Engineer: The target is a putative transcriptional regulator from Sphaerotilaceae, and the site spans several helices and their adjoining loops. Our binder is an antibody Fv.

Target: MIQCHVGRLMARDGLRVADVARATGLNRSTVTALARGRATRIELPHVEALCGLLGCTVGDLFEYIADGQQPVLTRSEGERHP

Starting Fv: VH: QVQLQESGPGLVKPSETLSLTCTVSGFNMDDLRIHWVRQAPGKGLEWLGVIRYDGRTRYNTPFTSRLTISVDTSKNQFSLKLSSVTAADTAVYYCARRYASALDHWGQGTLVTVSS VL: EIVLTQSPDFQSVTPKEKVTITCRASQSVFALLHWYQQKPDQSPKLLIKHASTLESGIPSRFSGSGSGTDFTLTINSLEAEDAATYYCQQSYSMPPTFGQGTKLEIK

A model of the two together, with the target as the first chain:
């Protein structure tokens, strides 16, 4: 499956749906779908704008998760302490 | 609530290494991203690089061979080192927090003069 | 990298007048453009983020507009304390870049 991290990254930066839509040109409904992990498509220019807004790579936005695996992009380096 | 404060030596001799610290408080440290920006006297703002609290960095291309940015998480201190300085490196140096894409909090800045 | 060109470089202005400063990007930055005010011997201060969103604590006489490549900072009814240098900055593409600055002085 593809895990969408837009919602988590928005929360990190205190960004509301309206803020993201204004900054990137996405419709509010599309931003809501991205934030809730329900989006099924996105155009590459909007992916680029999200990367610029959120200060991240495409791989930070979308994570491929094989069956039985857990998302890793929410972990910090400090969470790996022995 | 939130504070950033730069400190450094004020005067550095040519060819030596400029070393600065930025001490931070009042932030959520896990998400913290610190940018370094400098301003030569009477000139504009120049972006130097960014560090995340986890230590990952990006440097502006002209500085990749001379610039090191690091973090000491035990002290909540970010450090900047610029080697082989010349008079062109004389500037006020700022640390600033990135939040919601913008630099919303800046330290007071510290002047570094490169002179014999 | 994305070059930001401000206009004018310098403007001498009368209090209570409207002031307009422009910033043109060498390529689209969407609305990922921010405005800063810097008074003499002070750090830059964020005024407007995302082209048009006023930062908390900033007077409502400041406003911003634009998207893509052309952006405007407007000061409606200039006050003496607004004498400063103003910078635009884009956060769309690495490296982040700043405009060259616009200095406003009071007549």
């Amino acid at each position: 499956m593809i895990q969408c991290h837009v919602g988590r990254l928005m929360a990190r930066d205190g960004l509301r749906v309206a803020d993201v839509a204004r900054a990137t040109g996405l419709n509010r409904s599309t931003v809501t779908a991205l934030a809730r992990g329900r989006a099924t498509r996105i155009e590459l220019p909007h992916v680029e704008a999200l990367c610029g807004l959120l200060g991240c790579t495409v791989g930070d936005l979308f994570e491929y998760i094989a069956d039985g695996q857990q998302p890793v992009l929410t972990r910090s380096e400090g969470e790996r302490h022995p | 609530q939130v504070q950033l404060q730069e400190s450094g030596p004020g005067l550095v001799k040519p060819s030596e290494t400029l070393s600065l610290t930025c001490t931070v408080s009042g932030f959520n440290m896990d998400d913290l991203r610190i940018h370094w920006v400098r301003q030569a006297p009477g000139k504009g703002l120049e972006w130097l690089g960014v560090i995340r609290y986890d230590g990952r960095t990006r440097y502006n291309t002209p500085f990749t061979s001379r610039l090191t940015i690091s973090v000491d998480t035990s002290k909540n201190q970010f450090s900047l080192k610029l080697s082989s300085v010349t008079a062109a490196d004389t500037a006020v140096y700022y640390c600033a927090r990135r939040y919601a894409s913008a630099l919303d909090h800046w330290g007071q800045g510290t002047l570094v003069t490169v002179s014999s | 990298e994305i070059v930001l060109t401000q206009s004018p470089d310098f403007q001498s202005v009368t209090p209570k007048e409207k002031v307009t400063i422009t910033c043109r990007a060498s390529q689209s930055v969407f609305a990922l453009l921010h405005w800063y005010q810097q008074k003499p011997d002070q750090s830059p201060k964020l005024l407007i983020k995302h082209a048009s969103t006023l930062e908390s604590g900033i007077p409502s006489r400041f406003s911003g507009s634009g998207s893509g490549t052309d952006f405007t900072l407007t000061i409606n009814s200039l006050e003496a304390e607004d004498a400063a240098t103003y910078y635009c900055q884009q956060s769309y593409s690495m490296p982040p870049t700043f405009g060259q600055g616009t200095k406003l002085e009071i007549k």

How do they meet?

Analyst: Every structure and binding effect here is computed, not measured. H: and L: mark the binder's heavy and light chains, unprefixed residues are the target's, and numbering runs sequentially along each chain.

H:Arg33 forms a salt bridge with Asp13, while CDR-H3 lies against Asp13, Leu15 and Leu53. The light chain covers Ala23, Thr24, Ala49 and Leu53 and hydrogen-bonds to Glu48. Each step is compared with the incumbent, the best design so far.

Engineer: What does L:S91Y do in CDR-L3?

Analyst: Predicted binding is about the same, so the starting design stays. Serine only grazes Gly52, and tyrosine does no more despite its large ring.

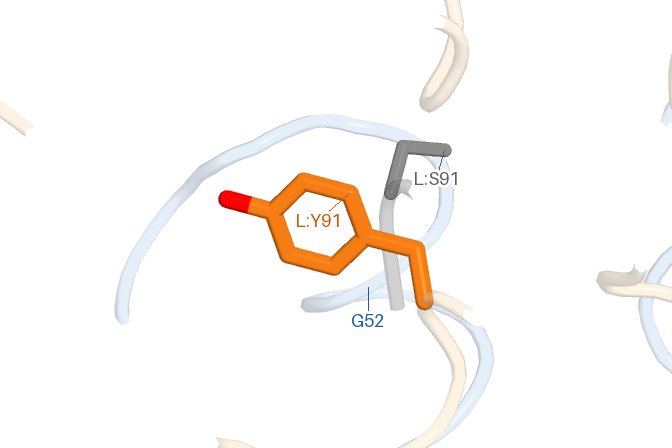
L:S91Y near Gly52, with the old side chain gray, the new one orange and target residues blue. Each close-up shows one of several predicted models, with close polar atoms joined by dashes; the text counts only contacts that most of the models share.

Engineer: And H:R52W in CDR-H2?

Analyst: Predicted binding is stronger, making this the incumbent. Arginine has no lasting contact, whereas tryptophan hydrogen-bonds to the Gly55 backbone. H:Arg56 also gains a salt bridge with Asp60, and H:Arg33 and H:Ser101 bond to the backbones of Leu54 and Leu53, respectively. The rigid ring may help seat its neighbours.

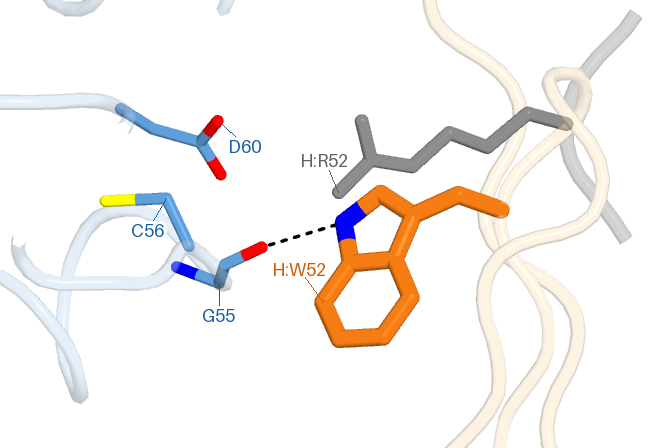
H:R52W with Gly55, Cys56 and Asp60.

Engineer: How about L:L32G in CDR-L1?

Analyst: Much weaker predicted binding, so leucine stays. It rests against Ala49, Gly52 and Leu53, while the glycine variant cannot be placed reliably on the target. Removing the side chain probably leaves a hole over this hydrophobic patch.

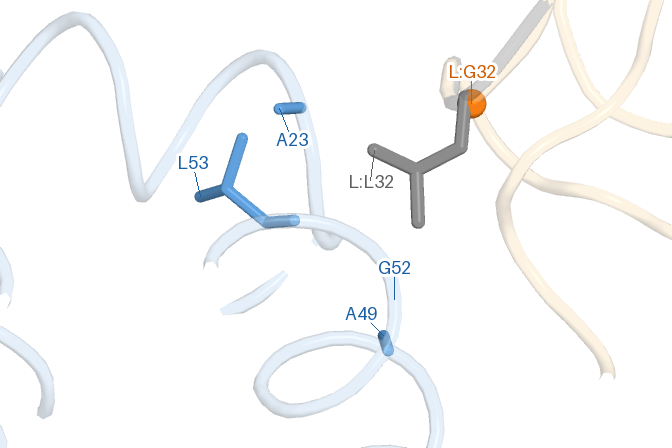
L:L32G overlaid on the incumbent's pose, with Ala23, Ala49, Gly52 and Leu53.

Engineer: What comes of H:N28R in CDR-H1?

Analyst: Predicted binding hardly moves, and the swap is dropped. Asparagine makes no stable contact, and arginine merely brushes Glu77, forming no salt bridge despite the opposite charges.

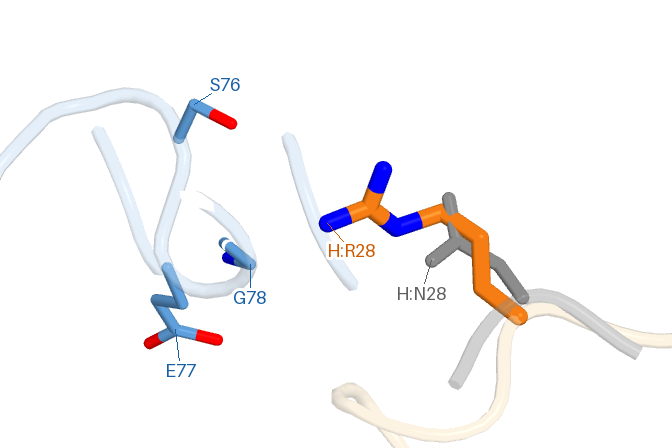
H:N28R near Ser76, Glu77 and Gly78.

Engineer: And H:Y99F in CDR-H3?

Analyst: Predicted binding is essentially unchanged, so the incumbent stands. Phenylalanine loses tyrosine's hydrogen bond to the Asp13 backbone but still lies against that residue, suggesting that the ring matters more than the hydroxyl.

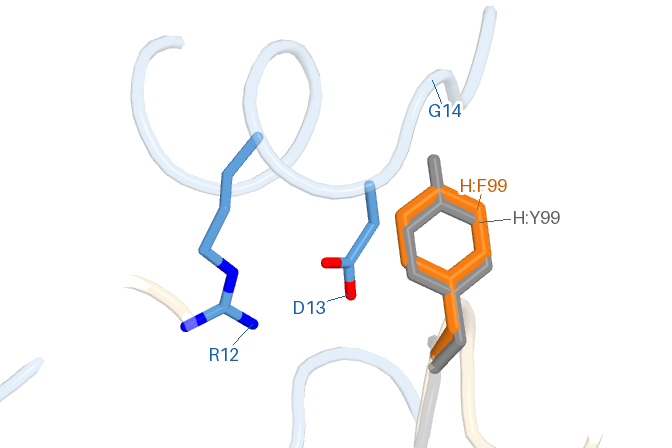
H:Y99F with Arg12, Asp13 and Gly14.

Engineer: What about H:R56Q + L:A31I?

Analyst: The pair makes predicted binding much weaker and is discarded. In the incumbent, H:Arg56 pairs with Asp60, and L:Ala31 sits against Ala23, their backbones hydrogen-bonded. The variant has no dependable pose. Glutamine lacks the charge and isoleucine may crowd a close approach, but their effects cannot be separated.

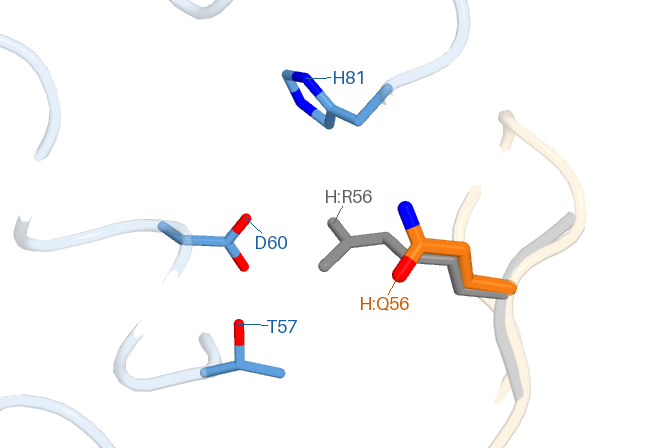
H:R56Q overlaid on the incumbent's pose, with Thr57, Asp60 and His81.

Engineer: How does H:D30S + H:S101R fare?

Analyst: Predicted binding is far weaker, and neither swap stays. H:Asp30 only skims Ser76, whereas H:Ser101 nestles against Leu53 with a bond between backbones. Arginine may be too bulky there, though with two swaps and no trustworthy pose, that remains an inference.

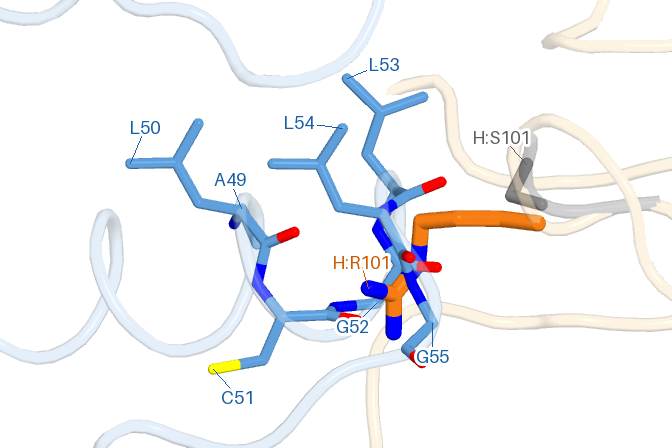
H:S101R overlaid on the incumbent's pose, with Ala49 through Gly55.

Engineer: And H:S101G?

Analyst: Predicted binding is much stronger, and this becomes the incumbent. Glycine gives up serine's packing against Leu53 but keeps the backbone bond. Meanwhile, H:Trp52 gains contact with Cys56 and Thr57, and H:Arg33 with Gly55. Losing the side chain plausibly lets the heavy chain settle closer.

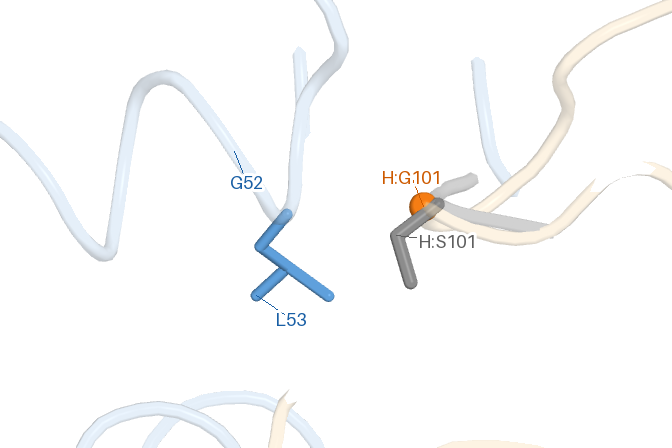
H:S101G with Gly52 and Leu53.

Engineer: What happens with H:Y99A + L:S91Y?

Analyst: That step gives much weaker predicted binding and is set aside. Alanine loses H:Tyr99's packing against Asp13 and its bonds to the Asp13 and Gly14 backbones. H:Trp52 also comes off Cys56 and Thr57, while L:Tyr91, like serine, just grazes Gly52. The missing ring is a likely cost, but either swap could contribute.

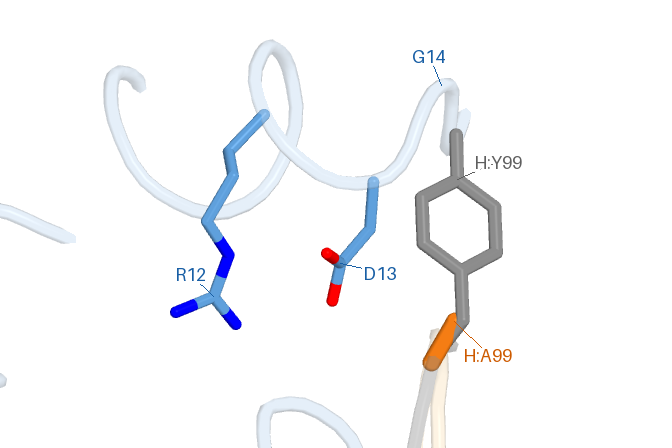
H:Y99A with Arg12, Asp13 and Gly14.

Engineer: What does the charge reversal H:D30K do?

Analyst: It leaves predicted binding about level, so aspartate remains. Neither side chain holds a contact with the target, which probably explains the indifference to charge at this CDR-H1 position.

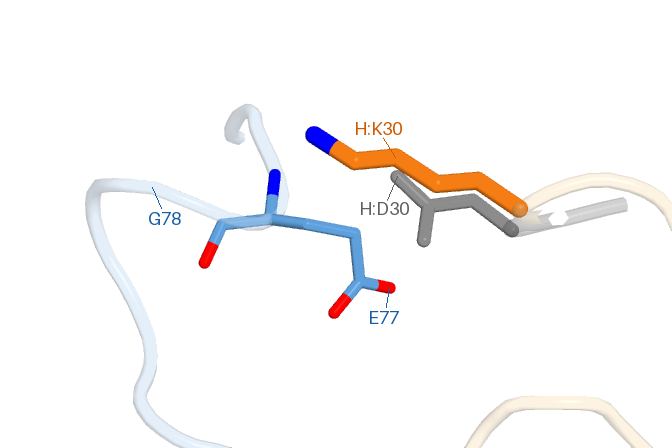
H:D30K near Glu77 and Gly78.

Engineer: And H:W52Y + H:Y99N?

Analyst: Predicted binding is weaker, so the incumbent holds. H:Tyr52 preserves the Gly55 hydrogen bond but not tryptophan's packing against Cys56 and Thr57. H:Asn99 scarcely reaches Asp13 and loses both bonds to the target backbone. Both replacements are smaller, so lost surface contact may matter at either position.

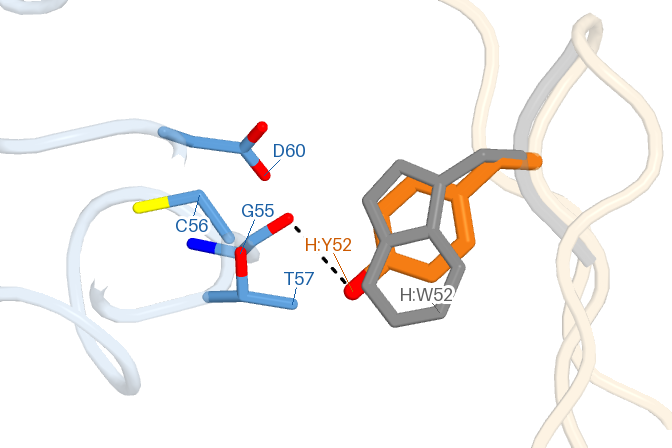
H:W52Y with Gly55, Cys56, Thr57 and Asp60.

Engineer: What about L:S91Y alone on this incumbent?

Analyst: Here predicted binding is weaker, and serine stays. Tyrosine adds only a glancing touch on Leu53, while H:Trp52 loses Cys56 and Thr57 and H:Tyr99 loses its Gly14 bond. The bulk may disturb a close fit that the starting design lacks, which would explain why the swap is neutral there.

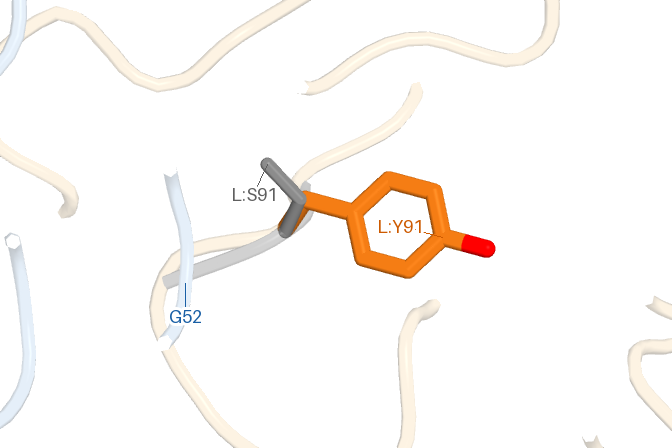
L:S91Y beside Gly52.

Engineer: How does H:Y53G + H:R98L turn out?

Analyst: Predicted binding is stronger, and both swaps join the incumbent. In CDR-H2, neither H:Tyr53 nor H:Gly53 has a steady contact. In CDR-H3, H:Arg98 bonds to the Gly52 backbone and rests against Gly55, whereas leucine only brushes Gly55. The contacts do not explain the gain, and neither swap can take the credit alone.

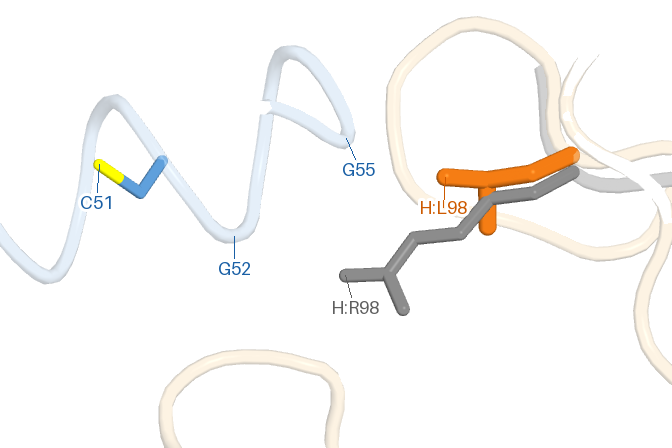
H:R98L with Cys51, Gly52 and Gly55.

Engineer: And H:D31W + H:R56H?

Analyst: Weaker predicted binding, so both are dropped. H:Trp31 lies against Arg12, as aspartate does. Histidine, shorter than arginine and mostly neutral, loses the Asp60 salt bridge and Thr57 hydrogen bond, and H:Trp52's packing shifts from Cys56 and Thr57 to Gly55. These losses seem the likelier cause, though the swaps are not isolated.

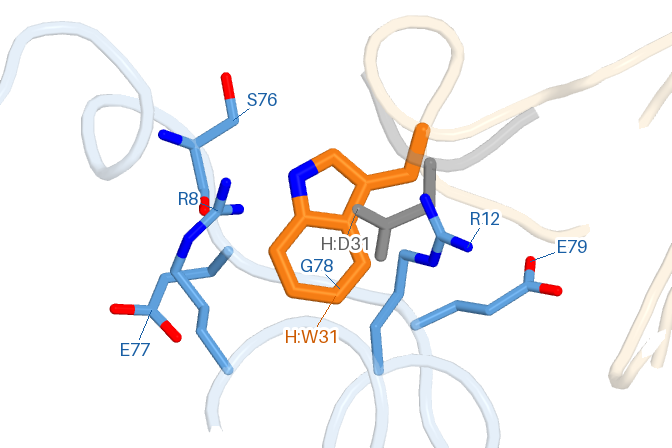
H:D31W with Arg8, Arg12 and Ser76 through Glu79.

Engineer: What of H:G101L + L:F30L?

Analyst: Predicted binding is far weaker, leaving the incumbent in place. No reliable pose emerges. Leucine may obstruct H:Gly101's backbone approach to Leu53, while in CDR-L1 it replaces a ring spanning Thr24, Pro45, His46 and Ala49. Either change could be responsible.

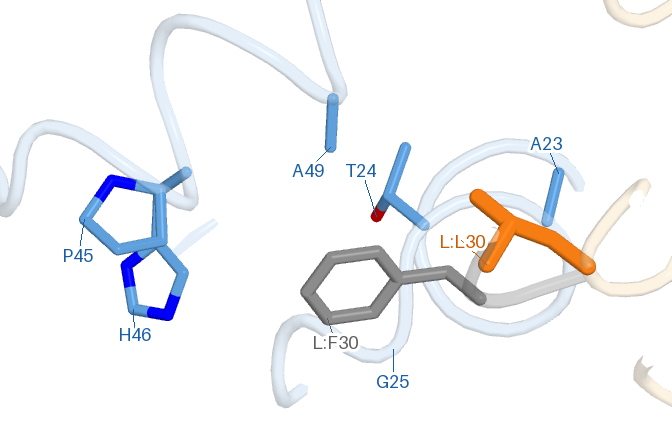
L:F30L overlaid on the incumbent's pose, with Thr24, Pro45, His46 and Ala49.

Engineer: And H:R56E?

Analyst: With glutamate, predicted binding is weaker, so arginine stays. Its Asp60 salt bridge and Thr57 hydrogen bond give way to a faint touch on Thr57, and H:Trp52 loses its packing. A negative charge probably sits poorly beside Asp60.

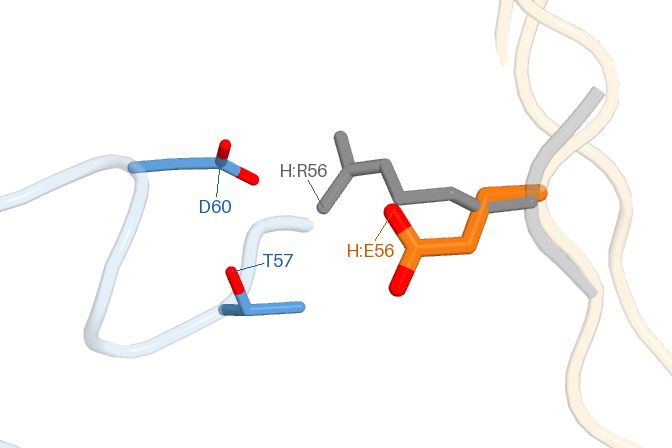
H:R56E with Thr57 and Asp60.

Engineer: Which design comes out best overall?

Analyst: The one carrying H:R52W + H:Y53G + H:R98L + H:S101G. Its predicted binding is much stronger than the starting design's, and its interface is modelled with confidence.

Final Fv: VH: QVQLQESGPGLVKPSETLSLTCTVSGFNMDDLRIHWVRQAPGKGLEWLGVIWGDGRTRYNTPFTSRLTISVDTSKNQFSLKLSSVTAADTAVYYCARLYAGALDHWGQGTLVTVSS VL: EIVLTQSPDFQSVTPKEKVTITCRASQSVFALLHWYQQKPDQSPKLLIKHASTLESGIPSRFSGSGSGTDFTLTINSLEAEDAATYYCQQSYSMPPTFGQGTKLEIK

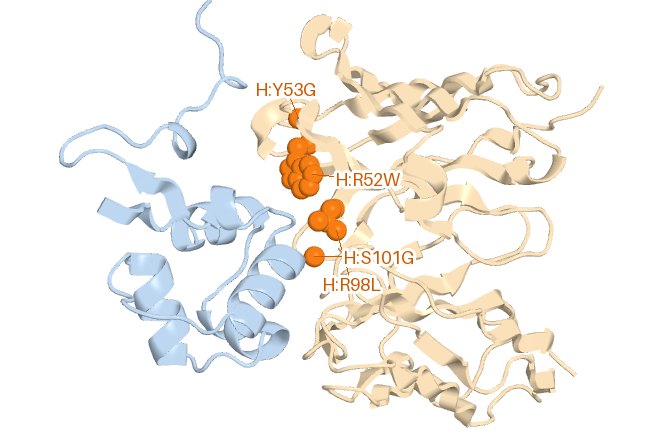
The final complex, with the target pale blue, the binder pale orange and side chains that differ from the start as orange spheres.

Engineer: So what does this target want from a binder?

Analyst: The predictions favor a close fit to its exposed backbone, with tiny H:Gly101 against Leu53 and broad H:Trp52 across Gly55 to Thr57. They also favor positive H:Arg56 facing Asp60, an aromatic ring such as H:Tyr99 against Asp13, and hydrophobic L:Leu32 over Ala49 and Leu53. H:Gly53 and H:Leu98 are favored as a pair, for unclear reasons. H:Arg33, L:Phe30, L:Ala31 and L:Tyr92 also carry the modelled interface, although no step isolates them.

The predictions argue against stripping the side chain from L:Leu32, placing an acid opposite Asp60, or putting a large ring in place of L:Ser91 once the fit is close. Less directly, the paired swaps warn against bulk at H:Gly101 and against shrinking H:Trp52 or losing the ring of H:Tyr99. Extra positive charge at the rim, at H:Asn28 or H:Asp30, brings no predicted benefit.